# Substitutions in a minibinder against a calcineurin-like phosphoesterase

Target, a calcineurin-like phosphoesterase superfamily domain protein: MAFYFIADTHFGHENALAFDNRPFKTIEEHDETLISNWNNAVGMDDEVFILGDISWYNVSRTLEIVKMLNGIKHFITGNHDKKLLKNREFQALFNEITAYKELDIGDGRGIVLSHYPIPCFNHHYYGWYHLYGHVHSSFEWNMMERVKFEMEQLYDKPCQMFNCGAMMAYMDYTPRTLEEILAGQNS

Starting minibinder: GRLERRIIRRQIARLSALLDKWFGKYLQAKQEGAPKRVIRKYFRISREIRKAIKQLEKELRKA

Folding the sequences together gives this model.
């Protein structure tokens, strides 16, 4: 049993192919690749934390897709998820729905989970982690990376916040464990 | 003095522009999946510039 993380899957969002430079010719190819990558990585007993902005399809199609995805699912709500979250059947697919979570990783440290990046996330200078989405690979992500750098210089300690958007190179349209995300950084 | 503070402020401004340039190169290299040695080099350059700015900021407070 392992914990996996992913944000901004954007199932069904054709315009995301262009603005994120997602390397797929059609939205069908995009969605099928995401589903395949997910199910190849995540087993039925693993847990996945979805950090918001899951789907641009209607609720019926979104339900079909989520039912095909392996694992016990936890939903961290994004700003584009409100319509889906009103549906009772959609809610029932998730073990947990919340806007914010501090996930215990078993060694006295935690992972702060939210859709939006939090520059001064709880316990940032005590070895905790923060996983987020929303900003994609945009100028706002560059700003968050600059804030992260400045926080590290200010406290002379790592500021361990990471973008889990599906389009990030180290995510490669695949749910990843914390260890995989860390290994994908410049270390 | 007033002249000393002006000189220090100009140096900080110049180094801040360099930091923006090198940190931008670091982010682009990271986003494009450049070799790790290149990513680390650009980050190290950025860090050294930031250290220099921090030292000048201390000097500015004393001037």
């Amino acid at each position: 049993m392992a914990f996996y993380f992913i944000a901004d899957t954007h199932f069904g969002h054709e315009n995301a192919l262009a603005f994120d430079n997602r390397p797929f010719k059609t939205i069908e190819e995009h969605d099928e690749t995401l589903i395949s990558n997910w199910n190849n990585a995540v087993g039925m007993d693993d847990e996945v934390f979805i950090l918001g902005d899951i789907s641009w399809y209607n609720v019926s199609r979104t339900l079909e897709i989520v039912k095909m995805l392996n694992g016990i699912k936890h939903f961290i709500t994004g700003n584009h998820d409100k319509k889906l979250l009103k549906n009772r059947e959609f809610q029932a697919l998730f073990n947990e729905i919340t806007a914010y979570k501090e996930l215990d990783i078993g060694d006295g440290r935690g992972i702060v989970l939210s859709h939006y990046p939090i520059p001064c996330f709880n316990h940032h200078y005590y070895g905790w982690y923060h996983l987020y989405g929303h900003v994609h690979s945009s100028f706002e992500w560059n700003m968050m990376e600059r804030v992260k750098f400045e926080m590290e210089q200010l406290y002379d300690k790592p500021c361990q916040m990471f973008n889990c958007g599906a389009m990030m190179a180290y995510m490669d349209y695949t749910p990843r464990t914390l260890e995989e995300i860390l290994a994908g950084q410049n270390s | 003095g007033r002249l000393e503070r002006r000189i220090i402020r100009r140096q900080i401004a110049r180094l801040s522009a360099l930091l923006d340039k090198w940190f931008g190169k670091y982010l682009q290299a990271k986003q494009e999946g450049a070799p790790k040695r290149v990513i680390r080099k650009y980050f190290r350059i950025s860090r050294e510039i930031r250290k220099a700015i921090k030292q000048l900021e201390k000097e500015l407070r004393k001037a």

The site lay along a helical stretch of the target from Trp141 to Leu154, a mixture of aromatic, charged and polar side chains. It also took in the loop residues Ser137, Ala169 and Tyr170 and the end of the chain, Gly184 to Ser187. The binder had 63 residues, in two helices joined by a loop, so all higher residue numbers belong to the target.

None of these binders was made or assayed, and every structure and binding effect is a prediction. In each round a script applied substitutions to the best design so far, the incumbent. The starting design could not be placed on the target with confidence.

## Both helices and the edges of the site

In round 1, Q31L+K36S in the binder was expected to leave affinity for the target about the same. Leu31, in helix 1, lay against target Ser137, and Ser36, in helix 2, against target Asn186. Although contacts could now be described, they brought no predicted advantage, and the starting design remained the incumbent.

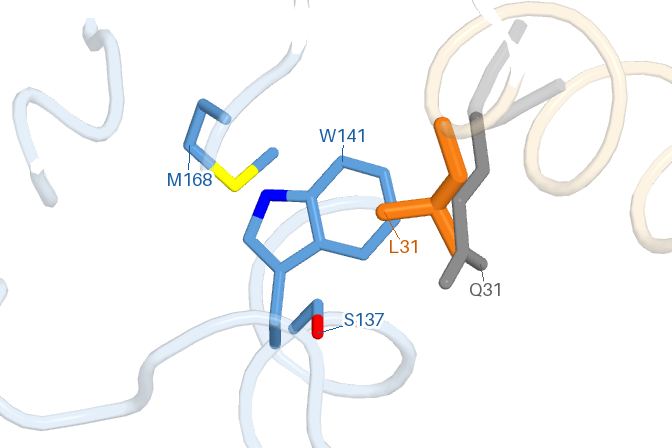
Q31L near target Ser137, Trp141 and Met168, with the old side chain in gray, the new one in orange and target residues in blue. Dashes in these pictures mark polar contacts in a single prediction; the text follows the consensus of the predictions, so the two can differ.

In round 2, predicted binding after F23Y moved downward relative to the incumbent. The substitution added a hydroxyl to a ring in helix 1. Neither version had a dependable placement on the target, so contacts could not explain the loss. Phe23 stayed.

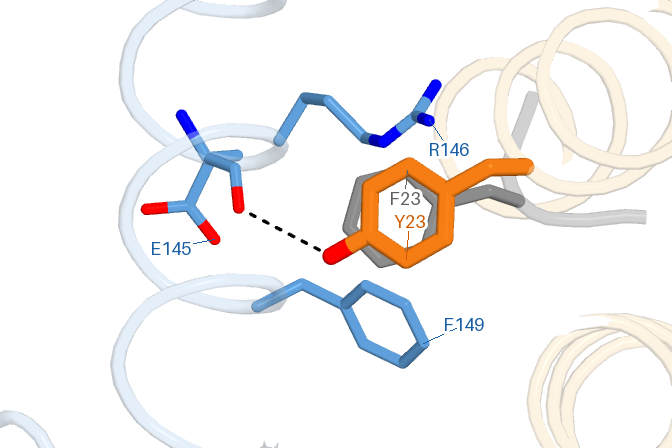
F23Y with target Glu145, Arg146 and Phe149.

Introduced into the incumbent in round 3, F43Y produced a predicted gain in binding. Where the pose had been uncertain, Tyr43 in helix 2 now rested on target Phe149 and hydrogen-bonded to Glu152 and Gln153. Tyrosine probably suited this spot because its ring could cover an aromatic neighbor while its hydroxyl, which phenylalanine lacks, reached the polar residues alongside. F43Y was carried forward.

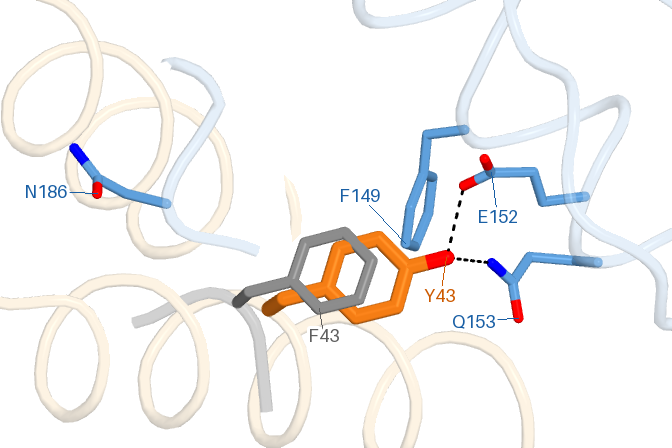
F43Y with target Phe149, Glu152, Gln153 and Asn186.

## The binder loop and the face around target Arg146 and Phe149

In round 4, L19F+G33L was expected to raise affinity greatly. In helix 1, Leu19 had touched target Arg146 and Phe149, and Phe19 settled against Phe149. In the loop, Gly33 had lacked a lasting partner, whereas Leu33 reached target Ala169 and Tyr170. Binder Leu27 also picked up target Trp141. An aromatic pairing and a new hydrophobic loop contact could both have helped, but their shares were not separable here. Both substitutions were kept.

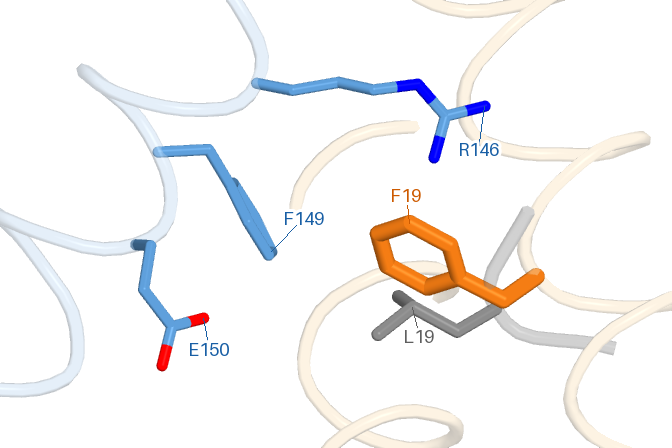
L19F with target Arg146, Phe149 and Glu150.

In round 5, modelled binding after F23W+L33I moved sharply downward. Trp23 met the same target residues as Phe23, namely Glu145, Arg146 and Phe149, while Ile33 held Ala169 but let go of Tyr170. Binder Arg50 gained packing against target Glu150, but binder Asp20 lost its salt bridge to Arg146, and binder Ser46 left Phe149. The larger ring may have displaced its neighbors, or the β-branched isoleucine may have fitted the loop site poorly. Neither was kept.

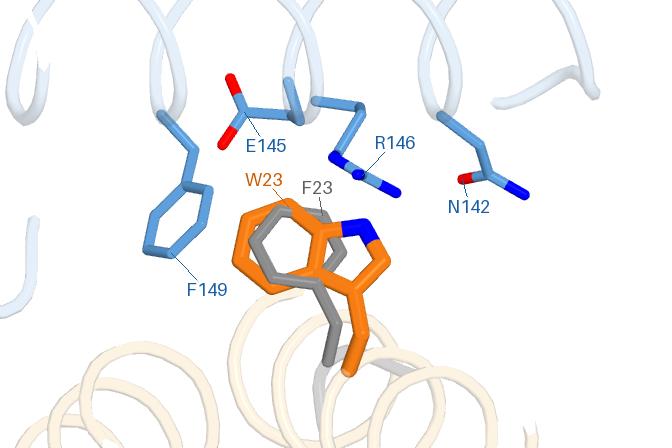
F23W with target Asn142, Glu145, Arg146 and Phe149.

Applied in round 6, D20N+R50K produced a large predicted loss in binding. Asp20 had formed a salt bridge with target Arg146, which the neutral Asn20 only grazed. In helix 2, Lys50 preserved the arginine's contact with target Phe149 and its bridge to Glu150, but lost Gln153 and brought its positive charge near Arg146. Poorer charge matching around Arg146 was a plausible cause, through either substitution. The incumbent stood.

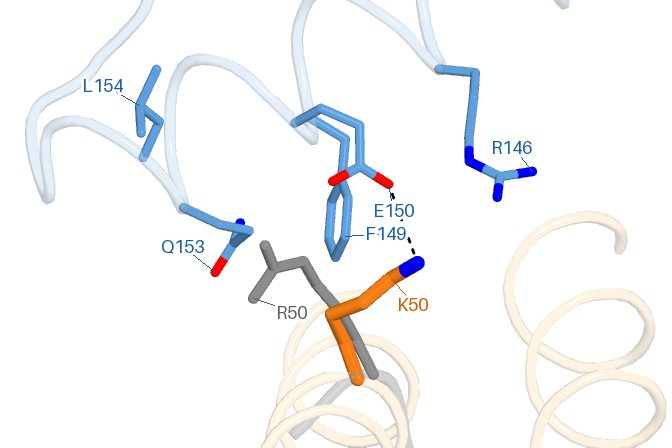
R50K with target Arg146, Phe149, Glu150 and Gln153.

In round 7, F23I alone was expected to lower affinity severely. Ile23 still met target Arg146 and Phe149 but no longer reached Glu145. Farther along the binder, Leu27 came away from target Trp141 and Leu33 from Tyr170, while binder Arg50 drew near the like-charged Arg146. A new hydrogen bond from binder Gln31 to the backbone of target Ser137 evidently did not compensate, and the substitution was dropped.

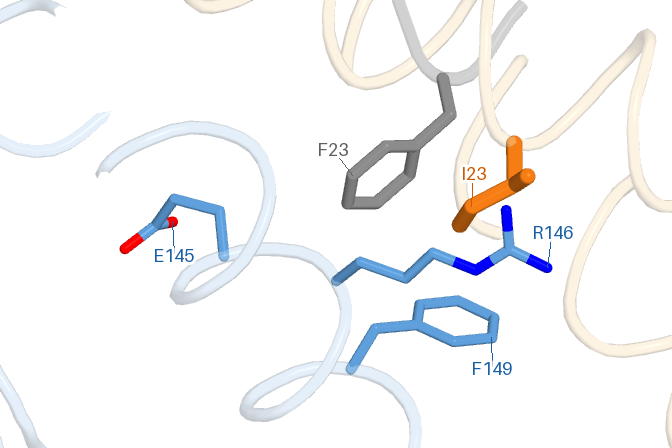
F23I with target Glu145, Arg146 and Phe149.

In round 8, computed binding after F23L fell far below that of the incumbent. Leu23 likewise held target Arg146 and Phe149 and missed Glu145. Binder Leu27 lost Trp141 and Asn142, and Leu33 lost Tyr170, although binder Arg47 gained a salt bridge to target Asp156. Both aliphatic replacements had thus loosened contacts well beyond position 23. Taken with the tyrosine and tryptophan variants, this suggested that a plain phenyl ring had the size and shape to seat helix 1. Phe23 was retained.

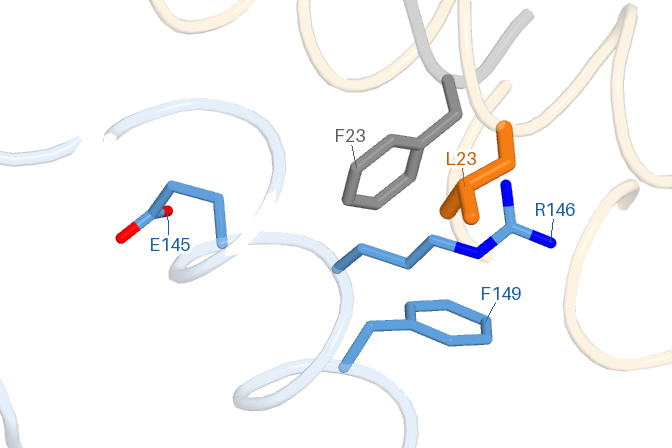
F23L with target Glu145, Arg146 and Phe149.

## Along the target helix, from Trp141 to Gln153

Introduced in round 9, Q31K+S46M produced a predicted gain in binding. Gln31 had only brushed target Met167, Met168 and Ala169, whereas Lys31 lay against Trp141. Met46 took over the serine's contact with target Phe149, which binder Phe23 ceased to touch. Lysine's methylene chain and methionine's flexible, nonpolar side chain can each cover an aromatic ring, so either might have supplied the gain. Both entered the incumbent.

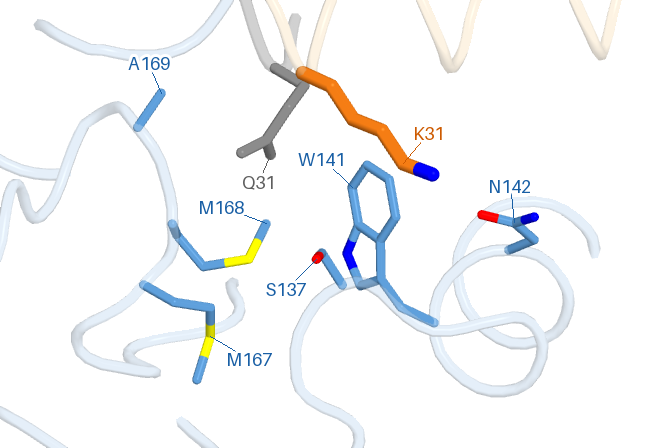
Q31K with target Trp141, Met167, Met168 and Ala169.

In round 10, F19Y+R50Q was expected to weaken binding greatly. In the incumbent, Phe19 touched both target Arg146 and Phe149, but Tyr19 kept only Phe149. Gln50 stayed against target Gln153 and, being neutral, could not replace the arginine's salt bridge to Glu150. Binder Arg40 gained a hydrogen bond to the backbone of target Ser187. The missing charge pair, the added hydroxyl or both may have outweighed it, and the variant was set aside.

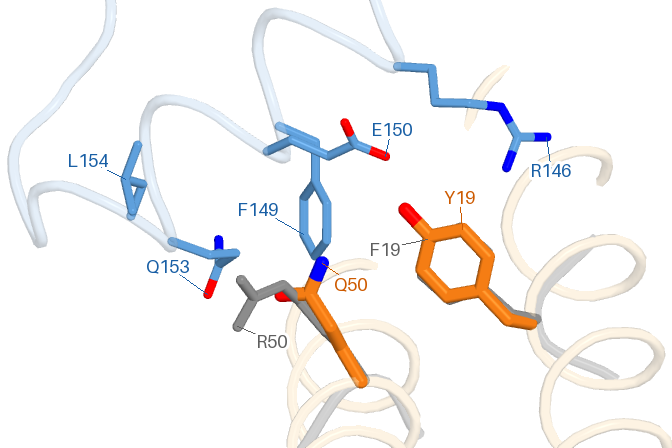
F19Y+R50Q with target Arg146, Phe149, Glu150 and Gln153.

In round 11, predicted binding after F19L+R50L moved steeply downward. Leu19 kept target Arg146 but lost Phe149. Leu50 lay against Phe149 and Gln153 with no bridge to Glu150, and binder Leu33 slipped off target Tyr170. Nonpolar packing at position 50 apparently could not make up for the combined removal of a charge and an aromatic ring. The incumbent was unchanged.

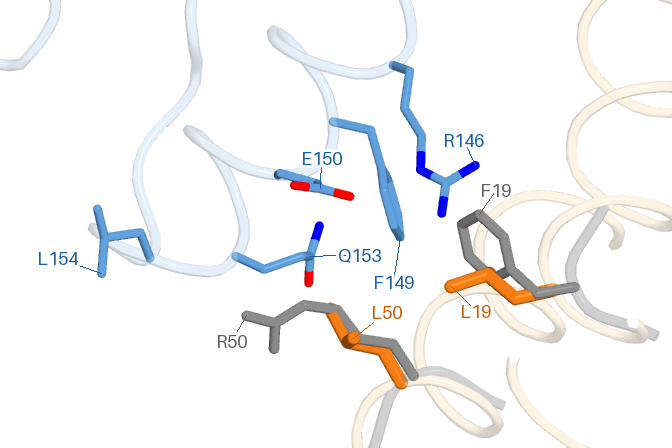
F19L+R50L with target Arg146, Phe149, Glu150 and Gln153.

## The target's C-terminus and the Phe149 patch

Placed in the incumbent in round 12, L33G+K36R produced a predicted loss in binding. Gly33 gave up target Ala169 and Tyr170 and only skimmed Ser187. Arg36 kept the lysine's contact with target Asn186 and extended to Ser187. The contacts pointed to the vacated hydrophobic patch as the likelier cause, perhaps together with a more flexible loop. The pair was not adopted.

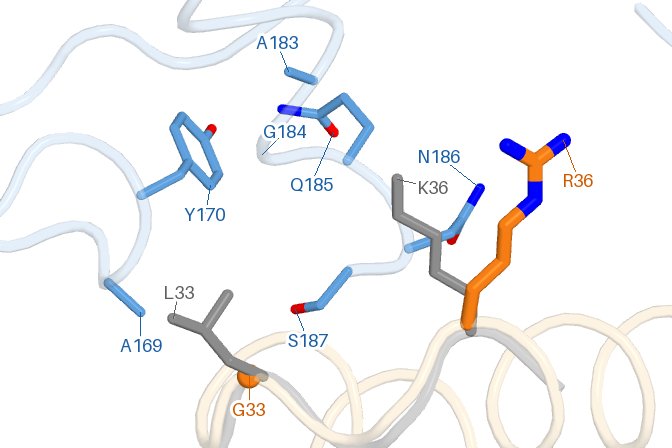
L33G+K36R with target Ala169, Tyr170, Asn186 and Ser187.

In round 13, F19M+K36R was expected to lower affinity. Met19 held target Phe149 but not Arg146, and Arg36 touched Asn186 just as lysine had. Binder Arg50 also came close to the positive charge of Arg146. As with tyrosine and leucine, methionine at position 19 covered only part of the surface that phenylalanine spanned, which may have accounted for the decline. The incumbent remained.

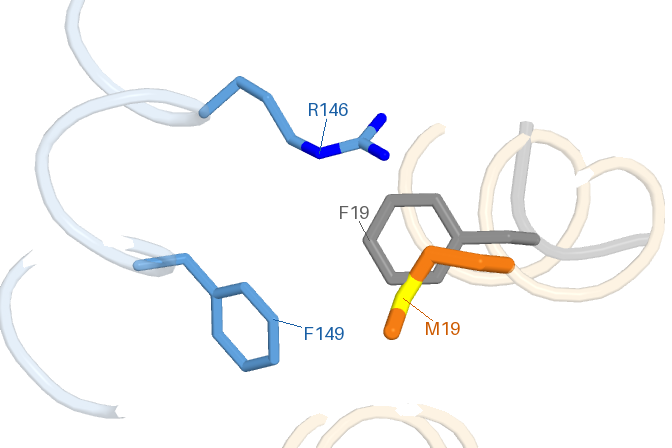
F19M with target Arg146 and Phe149.

In round 14, modelled binding after K36L+R50P dropped far below the incumbent's. Leu36 maintained the contact with target Asn186, but Pro50 had no stable partner, forfeiting the Glu150 salt bridge and the contact with Gln153. Proline also lacks the backbone NH needed for helical hydrogen bonding and may have distorted helix 2. Position 50 was the stronger suspect, though not tested alone, and both substitutions were discarded.

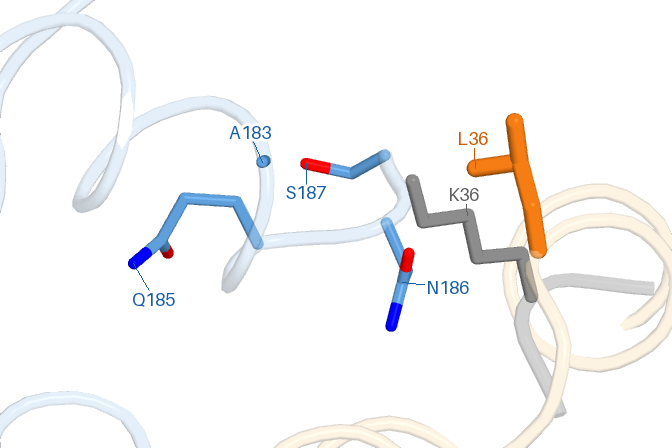
K36L with target Gln185, Asn186 and Ser187.

Introduced in round 15, Y26T+R47M produced a large computed loss in binding. Tyr26 had made glancing contact with target Glu145, and Thr26 made no consistent contact. Met47 settled onto target Phe149, where Arg47 had only brushed that residue and Gln153. Binder Phe23 regained Phe149, and Lys31 added packing and a backbone hydrogen bond at target Ser137. However, binder Lys30 lost its salt bridge to Glu145, along with its proximity to the like-charged Lys148, and Leu33 lost Tyr170. Residues at the margin may therefore have helped position others, and the added contacts were no guarantee of a better design. The pair was rejected.

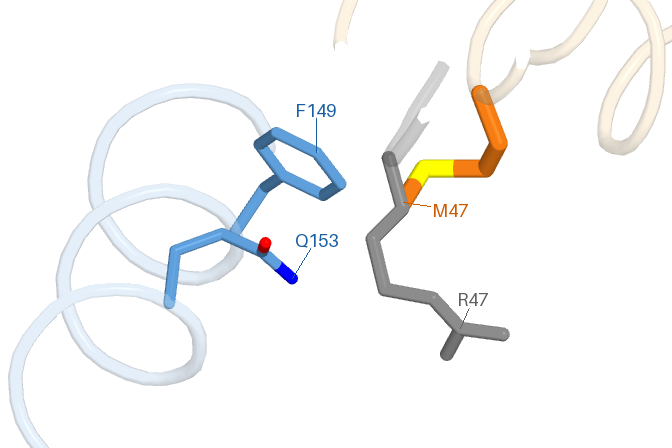
R47M with target Phe149 and Gln153.

In round 16, L3M+K36R was expected to raise affinity. Position 3, in helix 1, had no persistent target contact as either leucine or methionine. Arg36 reached target Ser187 as well as Asn186, the backbone of binder Leu33 hydrogen-bonded to Asn186, and binder Arg40 bonded to the backbone of Ser187. A closer fit around the target's C-terminus was a reasonable explanation. Still, K36R had also appeared in two losing pairs and never alone, so a role for Met3 could not be excluded. Both were carried forward.

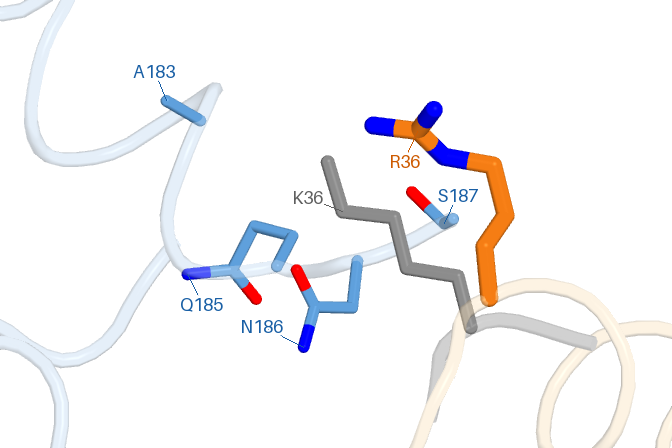
K36R with target Ala183, Gln185, Asn186 and Ser187.

In round 17, predicted binding after D20Y+I39N moved downward. Tyr20 lay against target Arg146 and hydrogen-bonded to it, in place of the aspartate's salt bridge. In helix 2, Asn39 scarcely reached target Asn186, on which Ile39 had rested, and binder Arg40 lost its bond to Ser187. A neutral partner may have served Arg146 less well, consistent with round 6, or the C-terminal contacts may have loosened. Neither substitution was kept.

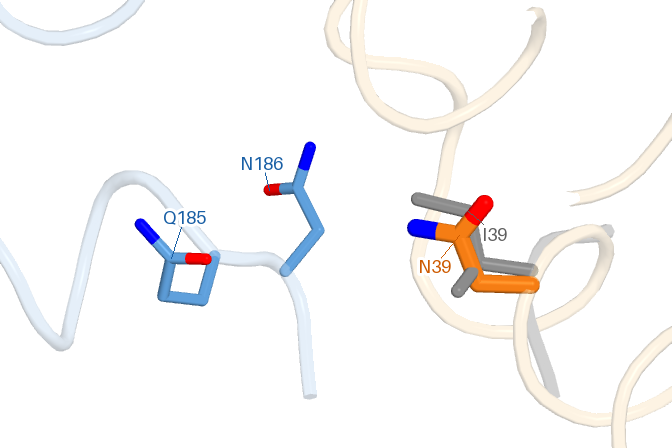
I39N with target Gln185 and Asn186.

## The whole interface

The best design was the incumbent from round 16, carrying L3M+L19F+Q31K+G33L+K36R+F43Y+S46M. It was predicted to bind far better than the starting design, and its interface was modelled with confidence.

Final sequence: GRMERRIIRRQIARLSALFDKWFGKYLQAKKELAPRRVIRKYYRIMREIRKAIKQLEKELRKA

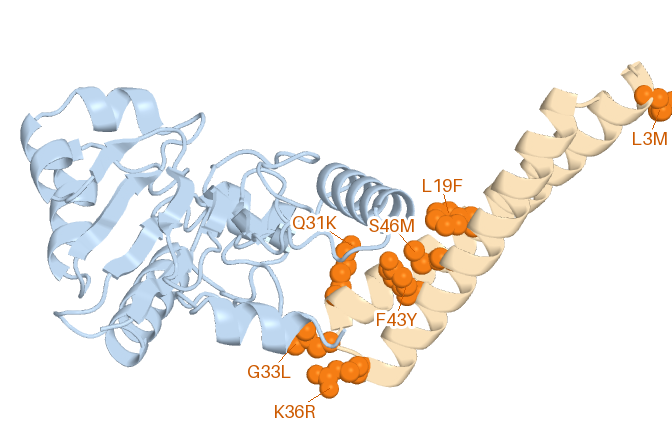
The final complex, with the target in pale blue, the binder in pale orange and side chains that differ from the start as orange spheres.

The predictions favored aromatic and nonpolar side chains around target Phe149, supplied by binder Phe19, Tyr43 and Met46. Tyr43, which also hydrogen-bonded to target Glu152 and Gln153, gave the only gain traced to a single substitution. Phenylalanine was clearly preferred at binder position 23, against target Asn142, Glu145 and Arg146. Beyond it, binder Leu27 and Lys31 covered target Trp141, and Leu33 in the loop covered Ala169 and Tyr170.

Around this packing, the favored designs paired opposite charges: binder Asp20 with target Arg146, Lys30 with Glu145, and Arg50 with Glu150. The target's terminal Asn186 and Ser187 were met by binder Arg36, Ile39 and Arg40 and by the backbone of Leu33 and Ala34.

The predictions argued most directly against tyrosine, isoleucine or leucine at binder position 23. On the less certain evidence of paired substitutions, they also disfavored tryptophan there, replacing Phe19 or Leu33, neutralizing Asp20, and exchanging Arg50, even for lysine and particularly for a helix-breaking proline. The same caution applied to making Ile39 polar and to changing Tyr26 and Arg47 together, however marginal their own contacts looked.